User: What surface does this nanobody cover on its target, an LpdD-like chaperone-like domain-containing protein from Paenibacillus?

Target sequence: MSETYNEAVLPGADIRVEAIRQGRDWLFLVSGGDAHIGAVSTSWIEAGQWKVATHTVPGHREDELSAAMALHAAEALGTTVTVAAGIHYDKLRKEDIAEVVEQAWRRFTIELDRVSR

Starting nanobody: EVQLLESGGGEVQPGGSLRLSCAASGFRIRVYIMSWYRQAPGKQREWVSTIGLQGETKYAESVKGRFTISRDNAKNTLYLQMSSLRAEDTAVYYCATHYRRGGLTSPSGVSYWGQGTLVTVKP

In silico complex, binder last:
């Protein structure tokens, strides 16, 4: 059945998260709106410390999101995690940006919980 | 369905000890940063303690050295060991989840809340 009116107008309602296994490691694809990759982050453990490295496509700002998500998931799963984020919505108001980020985190954590089982 | 159910509250004399438990169902606490909050009568809900994904702990200054947070991911349960209890510790204690590190000391960063368990430290 269709979404309700309220769900259809919420910013970030179409955000999708897919988890892809790479041996014991994981890749997460976080997509929303007119999605195309804006940033890719990988987190790994080195000498007891979790590290993060990020590549950002020029003109995109998903780098903070992908880095934070990669670190979070790597810590939770105890393994190397890559997050590729592509979230693009035209003409977002400032208050909508925060909601998009919130929806991305909520859906990411749901998928992380699913794969951690 | 997602649930957080606290237990272990009750009445205790000053200097006494209690152990609170928070049993989670519908999700695995392993992927969440977990916290305890408390709310005394007439006050705002305040942060007490947080335990991270790798077991790292942080405490509000008012409880440091007296309270110990721990988690058992296999039992899907969060704990708060309280000792040297004082009258000012009287409050409803809530278990909480966070999906990320930002705002860990603020109630606005909580994803799921428990129902609360009352701790009363008698005069």
């Amino acid at each position: 059945m269709s979404e309700t009116y309220n769900e259809a107008v919420l910013p970030g309602a179409d955000i999708r998260v897919e988890a892809i296994r790479q041996g014991r490691d994981w890749l997460f694809l976080v997509s929303g709106g007119d999605a195309h990759i804006g940033a890719v982050s990988t987190s790994w453990i080195e000498a007891g410390q979790w590290k993060v490295a990020t590549h950002t496509v020029p003109g995109h700002r998903e780098d903070e999101l992908s880095a934070a998500m990669a670190l979070h998931a790597a810590e939770a799963l105890g393994t190397t995690v890559t997050v590729a984020a592509g979230i693009h919505y035209d003409k977002l108001r400032k208050e909508d940006i925060a909601e998009v980020v919130e929806q991305a985190w909520r859906r990411f954590t749901i998928e992380l919980d699913r794969v951690s089982r | 369905e997602v649930q957080l159910l606290e237990s272990g509250g009750g009445e205790v004399q000053p200097g006494g000890s209690l152990r609170l438990s928070c049993a989670a169902s519908g999700f695995r606490i392993r992927v969440y940063i977990m916290s305890w909050y408390r709310q005394a009568p007439g006050k705002q809900r305040e942060w007490v303690s947080t335990i991270g994904l790798q077991g790292e702990t942080k405490y509000a200054e008012s409880v440091k050295g007296r309270f110990t947070i721990s988690r058992d991911n296999a039992k899907n349960t969060l704990y708060l060991q309280m000792s040297s209890l004082r009258a000012e510790d009287t409050a409803v204690y809530y278990c909480a989840t966070h999906y990320r590190r930002g705002g860990l000391t603020s109630p606005s960063g909580v994803s799921y809340w428990g129902q609360g368990t009352l701790v009363t430290v008698k005069p």

Expert: It covers a mostly helical surface, with target His72, Glu75 and Ala76 on one stretch and Glu102, Trp105, Thr109, Leu112 and Asp113 on another, mixing acidic and nonpolar side chains. All structures and binding outcomes here are computed from models, not measured. Numbering is sequential along each chain, not by an antibody scheme.

User: With the starting nanobody as the reference, what does p.Phe27Asn do in CDR1?

Expert: Predicted affinity decreases sharply. Binder Phe27 only grazes target Asp113, yet the asparagine candidate cannot be placed reliably. That slight contact hardly explains the loss; the aromatic ring may instead support the shape of CDR1.

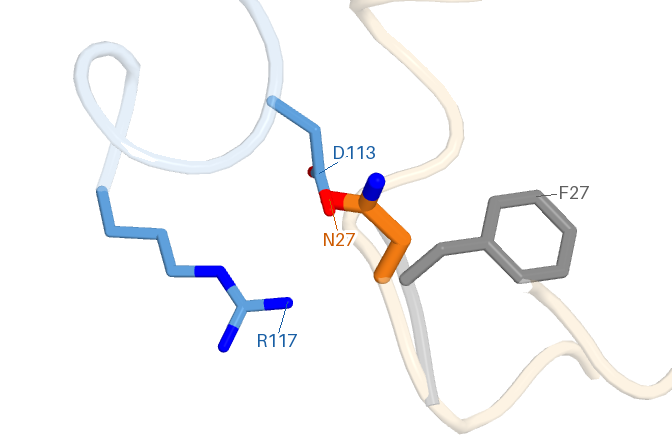
The p.Phe27Asn edit, with the old side chain in gray, the new one in orange, and target Asp113 and Arg117 in blue. These views use one predicted model apiece and draw its polar contacts as dashes; some don't hold up in repeat predictions, and the text doesn't count them.

User: What about p.Arg100Leu in CDR3?

Expert: It brings a large decrease in predicted affinity. Binder Arg100 forms a salt bridge with target Glu102 and lies against Trp105. Leucine offers nonpolar surface but no charge, which may be why no convincing binding arrangement emerges.

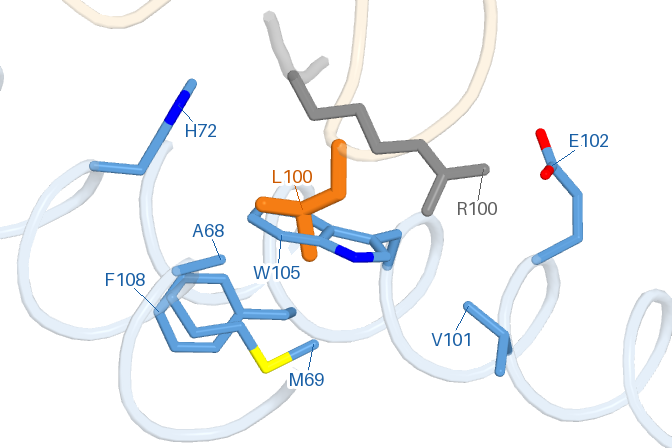
The p.Arg100Leu edit overlaid on the reference pose, near target His72, Glu102 and Trp105.

User: How does p.Leu53Pro fare in CDR2?

Expert: Predicted affinity decreases steeply. Binder Leu53 rests against target His72, Glu75 and Ala76, whereas the proline candidate's placement is uncertain. Proline probably covers less of this patch, and its constrained backbone could distort the loop.

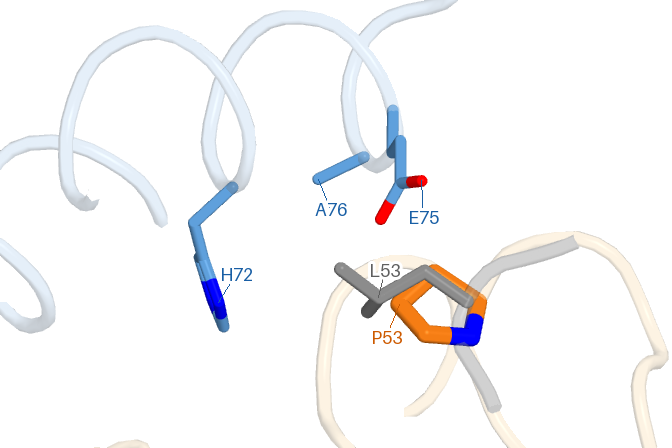
The p.Leu53Pro edit on the reference pose, with target His72, Glu75 and Ala76.

User: And p.Leu53His at the same position?

Expert: Here too, predicted affinity decreases greatly, and there is no dependable pose. Histidine has bulk without proline's backbone constraint, but it is flat and polar. Together, the two candidates suggest that the patch around target Ala76 suits leucine's branched, nonpolar shape.

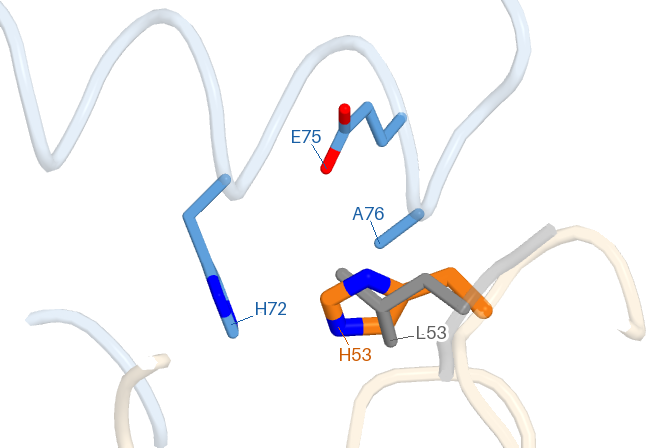
The p.Leu53His edit beside target His72, Glu75 and Ala76.

User: What happens with p.Val31Met in CDR1?

Expert: A large decrease in predicted affinity follows. Binder Val31 nestles among target Ala76, Leu112 and Asp113, while its backbone hydrogen-bonds to His72. The longer methionine may crowd that space, though the candidate's pose is too uncertain to show it.

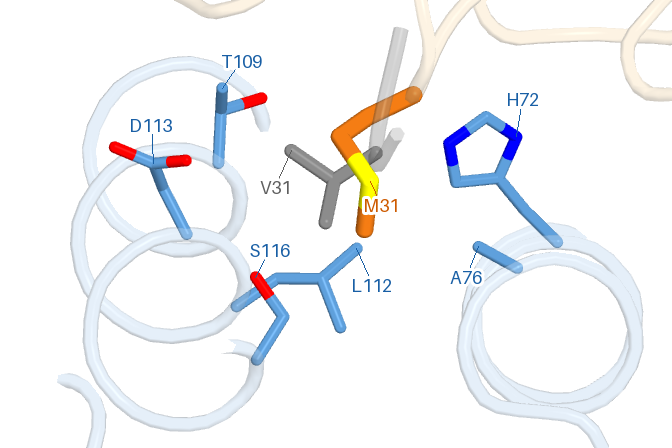
The p.Val31Met edit among target His72, Ala76, Leu112 and Asp113.

User: What does p.Gly102Ser do in CDR3?

Expert: Predicted affinity increases, and this candidate becomes the reference. Neither glycine nor serine at binder position 102 touches the target consistently, so contacts do not explain the gain. Serine allows fewer backbone conformations and might steady the loop.

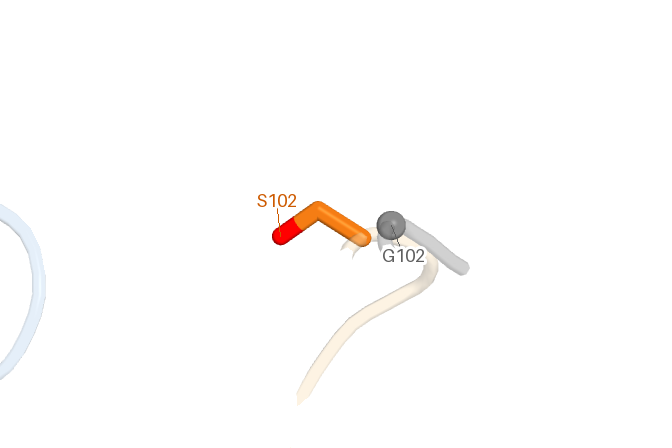
The p.Gly102Ser edit, with no target residue close enough to draw.

User: How about p.Gln54Trp in CDR2?

Expert: Predicted affinity decreases markedly. In the reference, binder Gln54 sits against target Trp50 and Glu75, hydrogen-bonding to the former and to the backbone of the latter. The candidate has no reliable placement, perhaps because a bulky indole cannot reproduce the amide's hydrogen bonds.

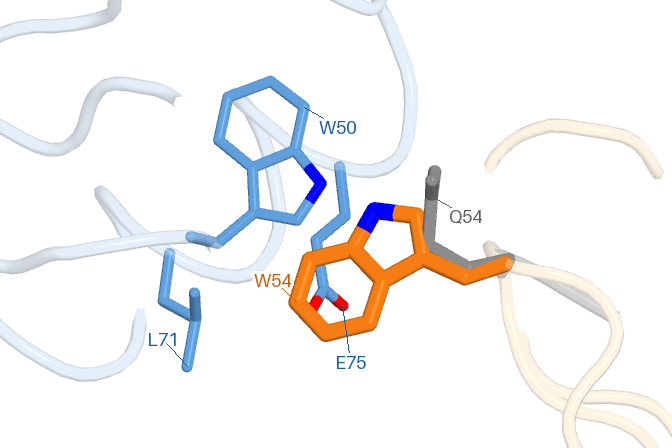
The p.Gln54Trp edit overlaid on the reference pose, with target Trp50, Leu71 and Glu75.

User: What comes of p.Tyr99Asp in CDR3?

Expert: The edit greatly decreases predicted affinity. Binder Tyr99 leans on target Arg106 and Thr109, and its backbone hydrogen-bonds to that threonine. With aspartate, the binding arrangement is unresolved. Even with a target arginine nearby, a negative charge seems a poor substitute for the ring's broad surface.

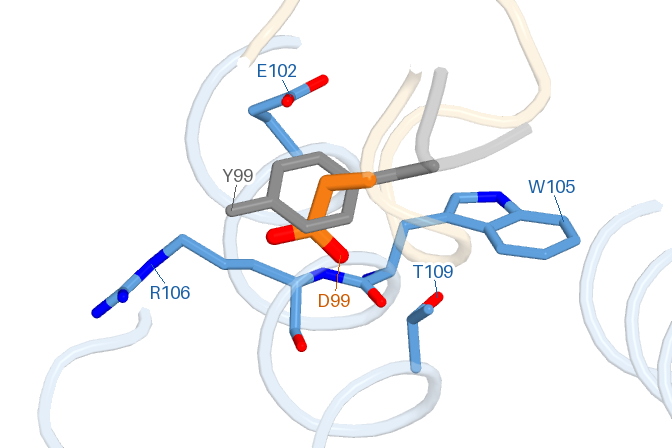
The p.Tyr99Asp edit on the reference pose, with target Glu102, Trp105, Arg106 and Thr109.

User: And p.Leu104Ala, also in CDR3?

Expert: This gives an increase in predicted affinity, so the reference now carries both p.Gly102Ser and p.Leu104Ala. Binder position 104 has no lasting target contact before or after, leaving the cause open. A smaller side chain may let the loop settle more easily.

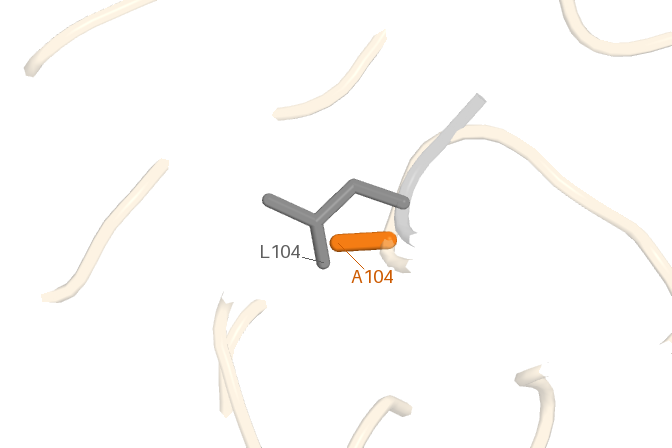
The p.Leu104Ala edit, with no target residue within drawing distance.

User: How does p.Arg100Tyr compare?

Expert: Predicted affinity decreases substantially. Binder Arg100 still pairs with target Glu102 and touches Trp105 in the reference, while the candidate lacks a trustworthy pose. Tyrosine could in principle stack against tryptophan, but like leucine it cannot supply the salt bridge.

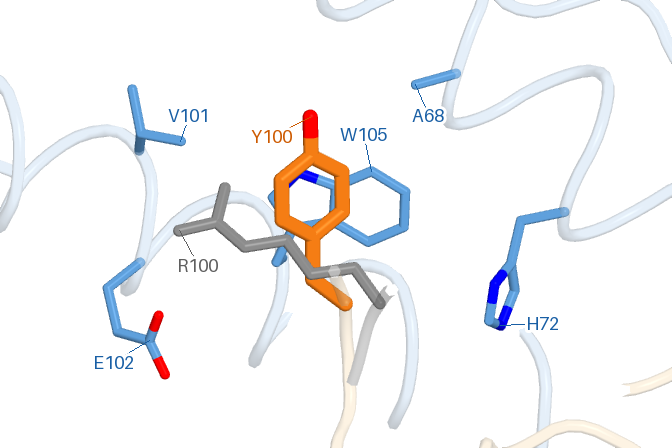
The p.Arg100Tyr edit overlaid on the reference pose, near target His72, Glu102 and Trp105.

User: What about p.Arg100Lys?

Expert: Again the decrease in predicted affinity is large. Lysine keeps the positive charge but holds no consistent contact with target Glu102, Trp105 or any other target residue. Charge alone therefore seems insufficient: arginine's reach and flat guanidinium group probably let it engage both partners at once.

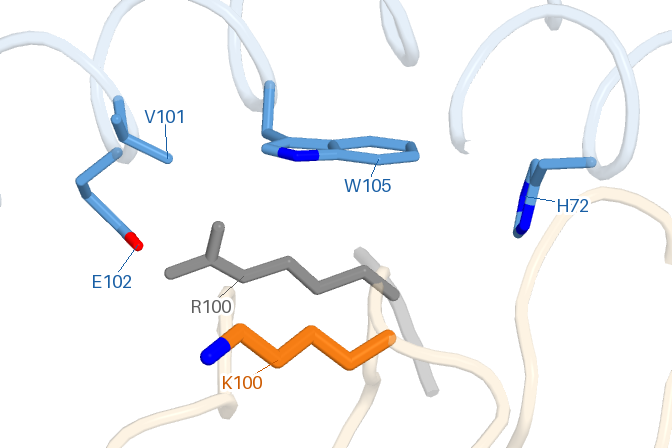
The p.Arg100Lys edit with target His72, Val101, Glu102 and Trp105.

User: Back in CDR1, what does p.Val31Ser do?

Expert: Predicted affinity decreases strongly, and the nanobody's position becomes uncertain. Small, polar serine probably cannot replace valine's packing against target Ala76, Leu112 and Asp113. Taken with methionine, this points to a site that suits a compact, nonpolar side chain.

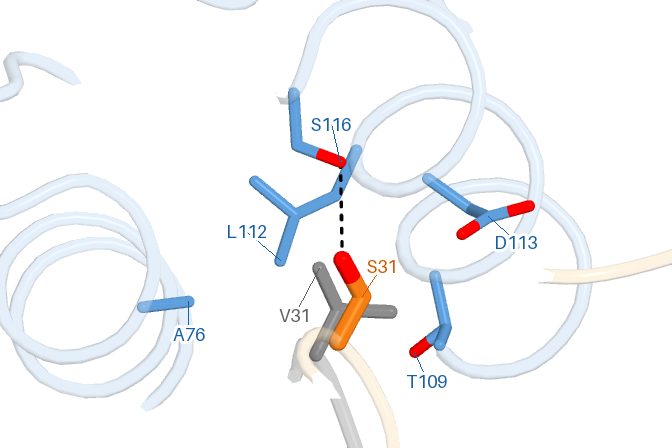
The p.Val31Ser edit among target Ala76, Thr109, Leu112, Asp113 and Ser116.

User: How does p.Arg101Lys fare in CDR3?

Expert: Predicted affinity decreases. Binder Arg101 makes a salt bridge with target Glu75, whereas lysine makes no persistent target contact. Its shorter reach and single amino group may make the pairing harder to maintain.

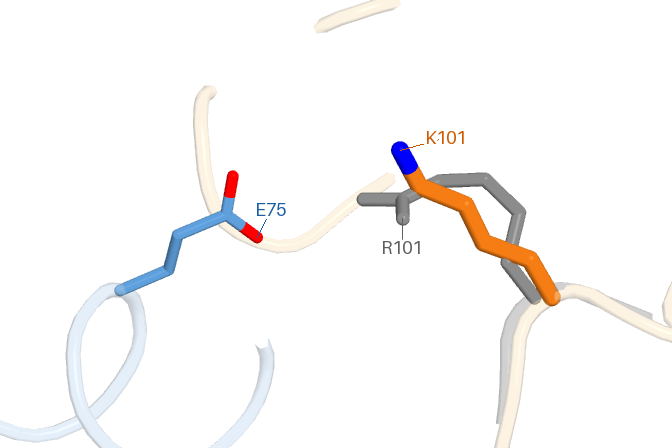
The p.Arg101Lys edit with target Glu75.

User: And p.Thr105Pro, further along that loop?

Expert: The candidate shows a decrease in predicted affinity. Neither residue at binder position 105 steadily touches the target, but contacts shift elsewhere. Binder Arg28 gains a hydrogen bond to target Ser116, while binder Tyr99 loses its packing against target Glu102, Arg106 and Thr109. Proline may reshape CDR3 at a cost the new bond does not repay.

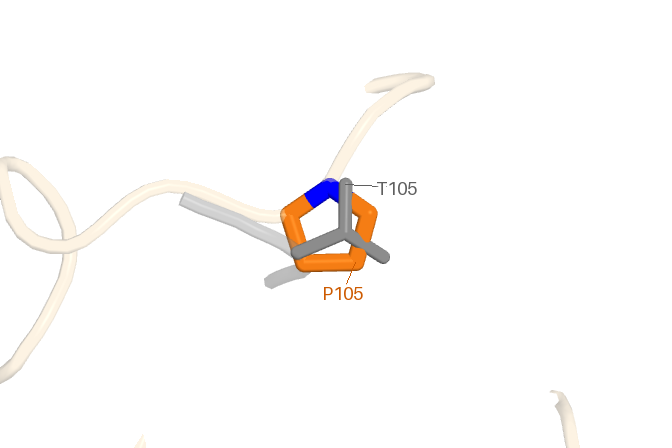
The p.Thr105Pro edit, with the old binder laid onto the new pose and no target residue close enough to draw.

User: What happens with p.Arg101Gly?

Expert: Predicted affinity decreases sharply, and no clear pose emerges. Glycine removes the side chain that pairs with target Glu75 and may also loosen the loop, which could explain a heavier loss than with lysine.

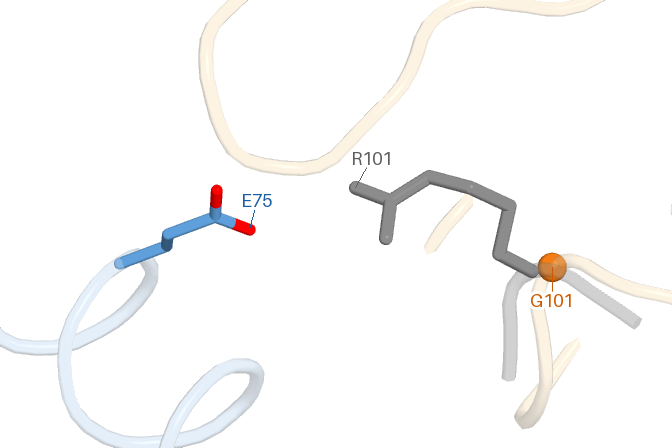
The p.Arg101Gly edit on the reference pose, with target Glu75.

User: What does p.Tyr99Asp do in the current reference?

Expert: As before, it causes a large decrease in predicted affinity. Binder Tyr99 now lies against target Glu102, Trp105, Arg106 and Thr109, and the aspartate candidate again has no dependable placement. Aspartate probably forfeits that packing and may be repelled by target Glu102.

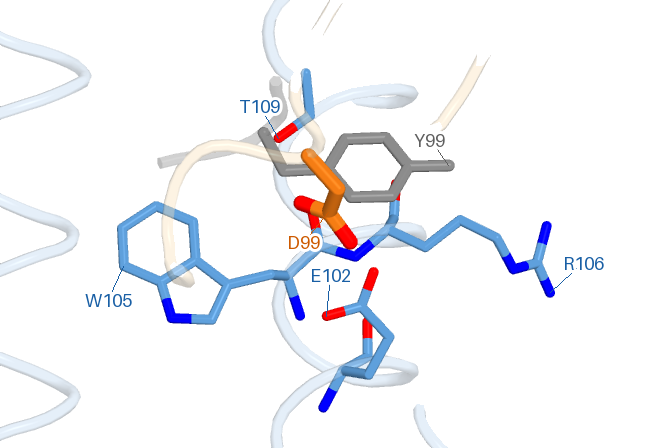
The p.Tyr99Asp edit overlaid on the reference pose, beside target Glu102, Trp105, Arg106 and Thr109.

User: Which candidate ranks highest overall?

Expert: The one carrying p.Gly102Ser and p.Leu104Ala, with no other edits. Its predicted affinity increases greatly over the starting nanobody, although confidence in the modelled interface is moderate.

Final nanobody: EVQLLESGGGEVQPGGSLRLSCAASGFRIRVYIMSWYRQAPGKQREWVSTIGLQGETKYAESVKGRFTISRDNAKNTLYLQMSSLRAEDTAVYYCATHYRRSGATSPSGVSYWGQGTLVTVKP

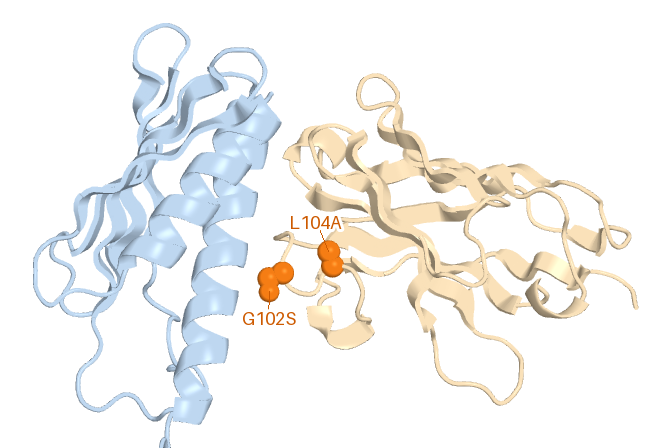
The whole final complex, with the target in pale blue, the binder in pale orange, and binder Ser102 and Ala104 as orange spheres.

User: What does this target want from a binder?

Expert: The predictions favor well-fitted nonpolar side chains around target Ala76: a compact valine at binder position 31, which also meets target Leu112, and a leucine at binder position 53. They favor an aromatic binder Tyr99 along the helix bearing target Trp105, and arginines at binder positions 100 and 101 to pair with target Glu102 and Glu75, respectively. Binder Gln54 supplies hydrogen bonds to target Trp50 and the Glu75 backbone. Binder Arg28, Arg30 and Tyr32 also make contacts, though no candidate tests them.

Away from the main contacts, the predictions favor binder Phe27, Ser102 and Ala104, possibly through loop shape, and threonine over proline at binder position 105. They argue against replacing either salt-bridging arginine, even with lysine, and against a long side chain at binder position 31, proline at 53, a bulky ring at 54, or polar replacements for the residues that provide the nonpolar packing.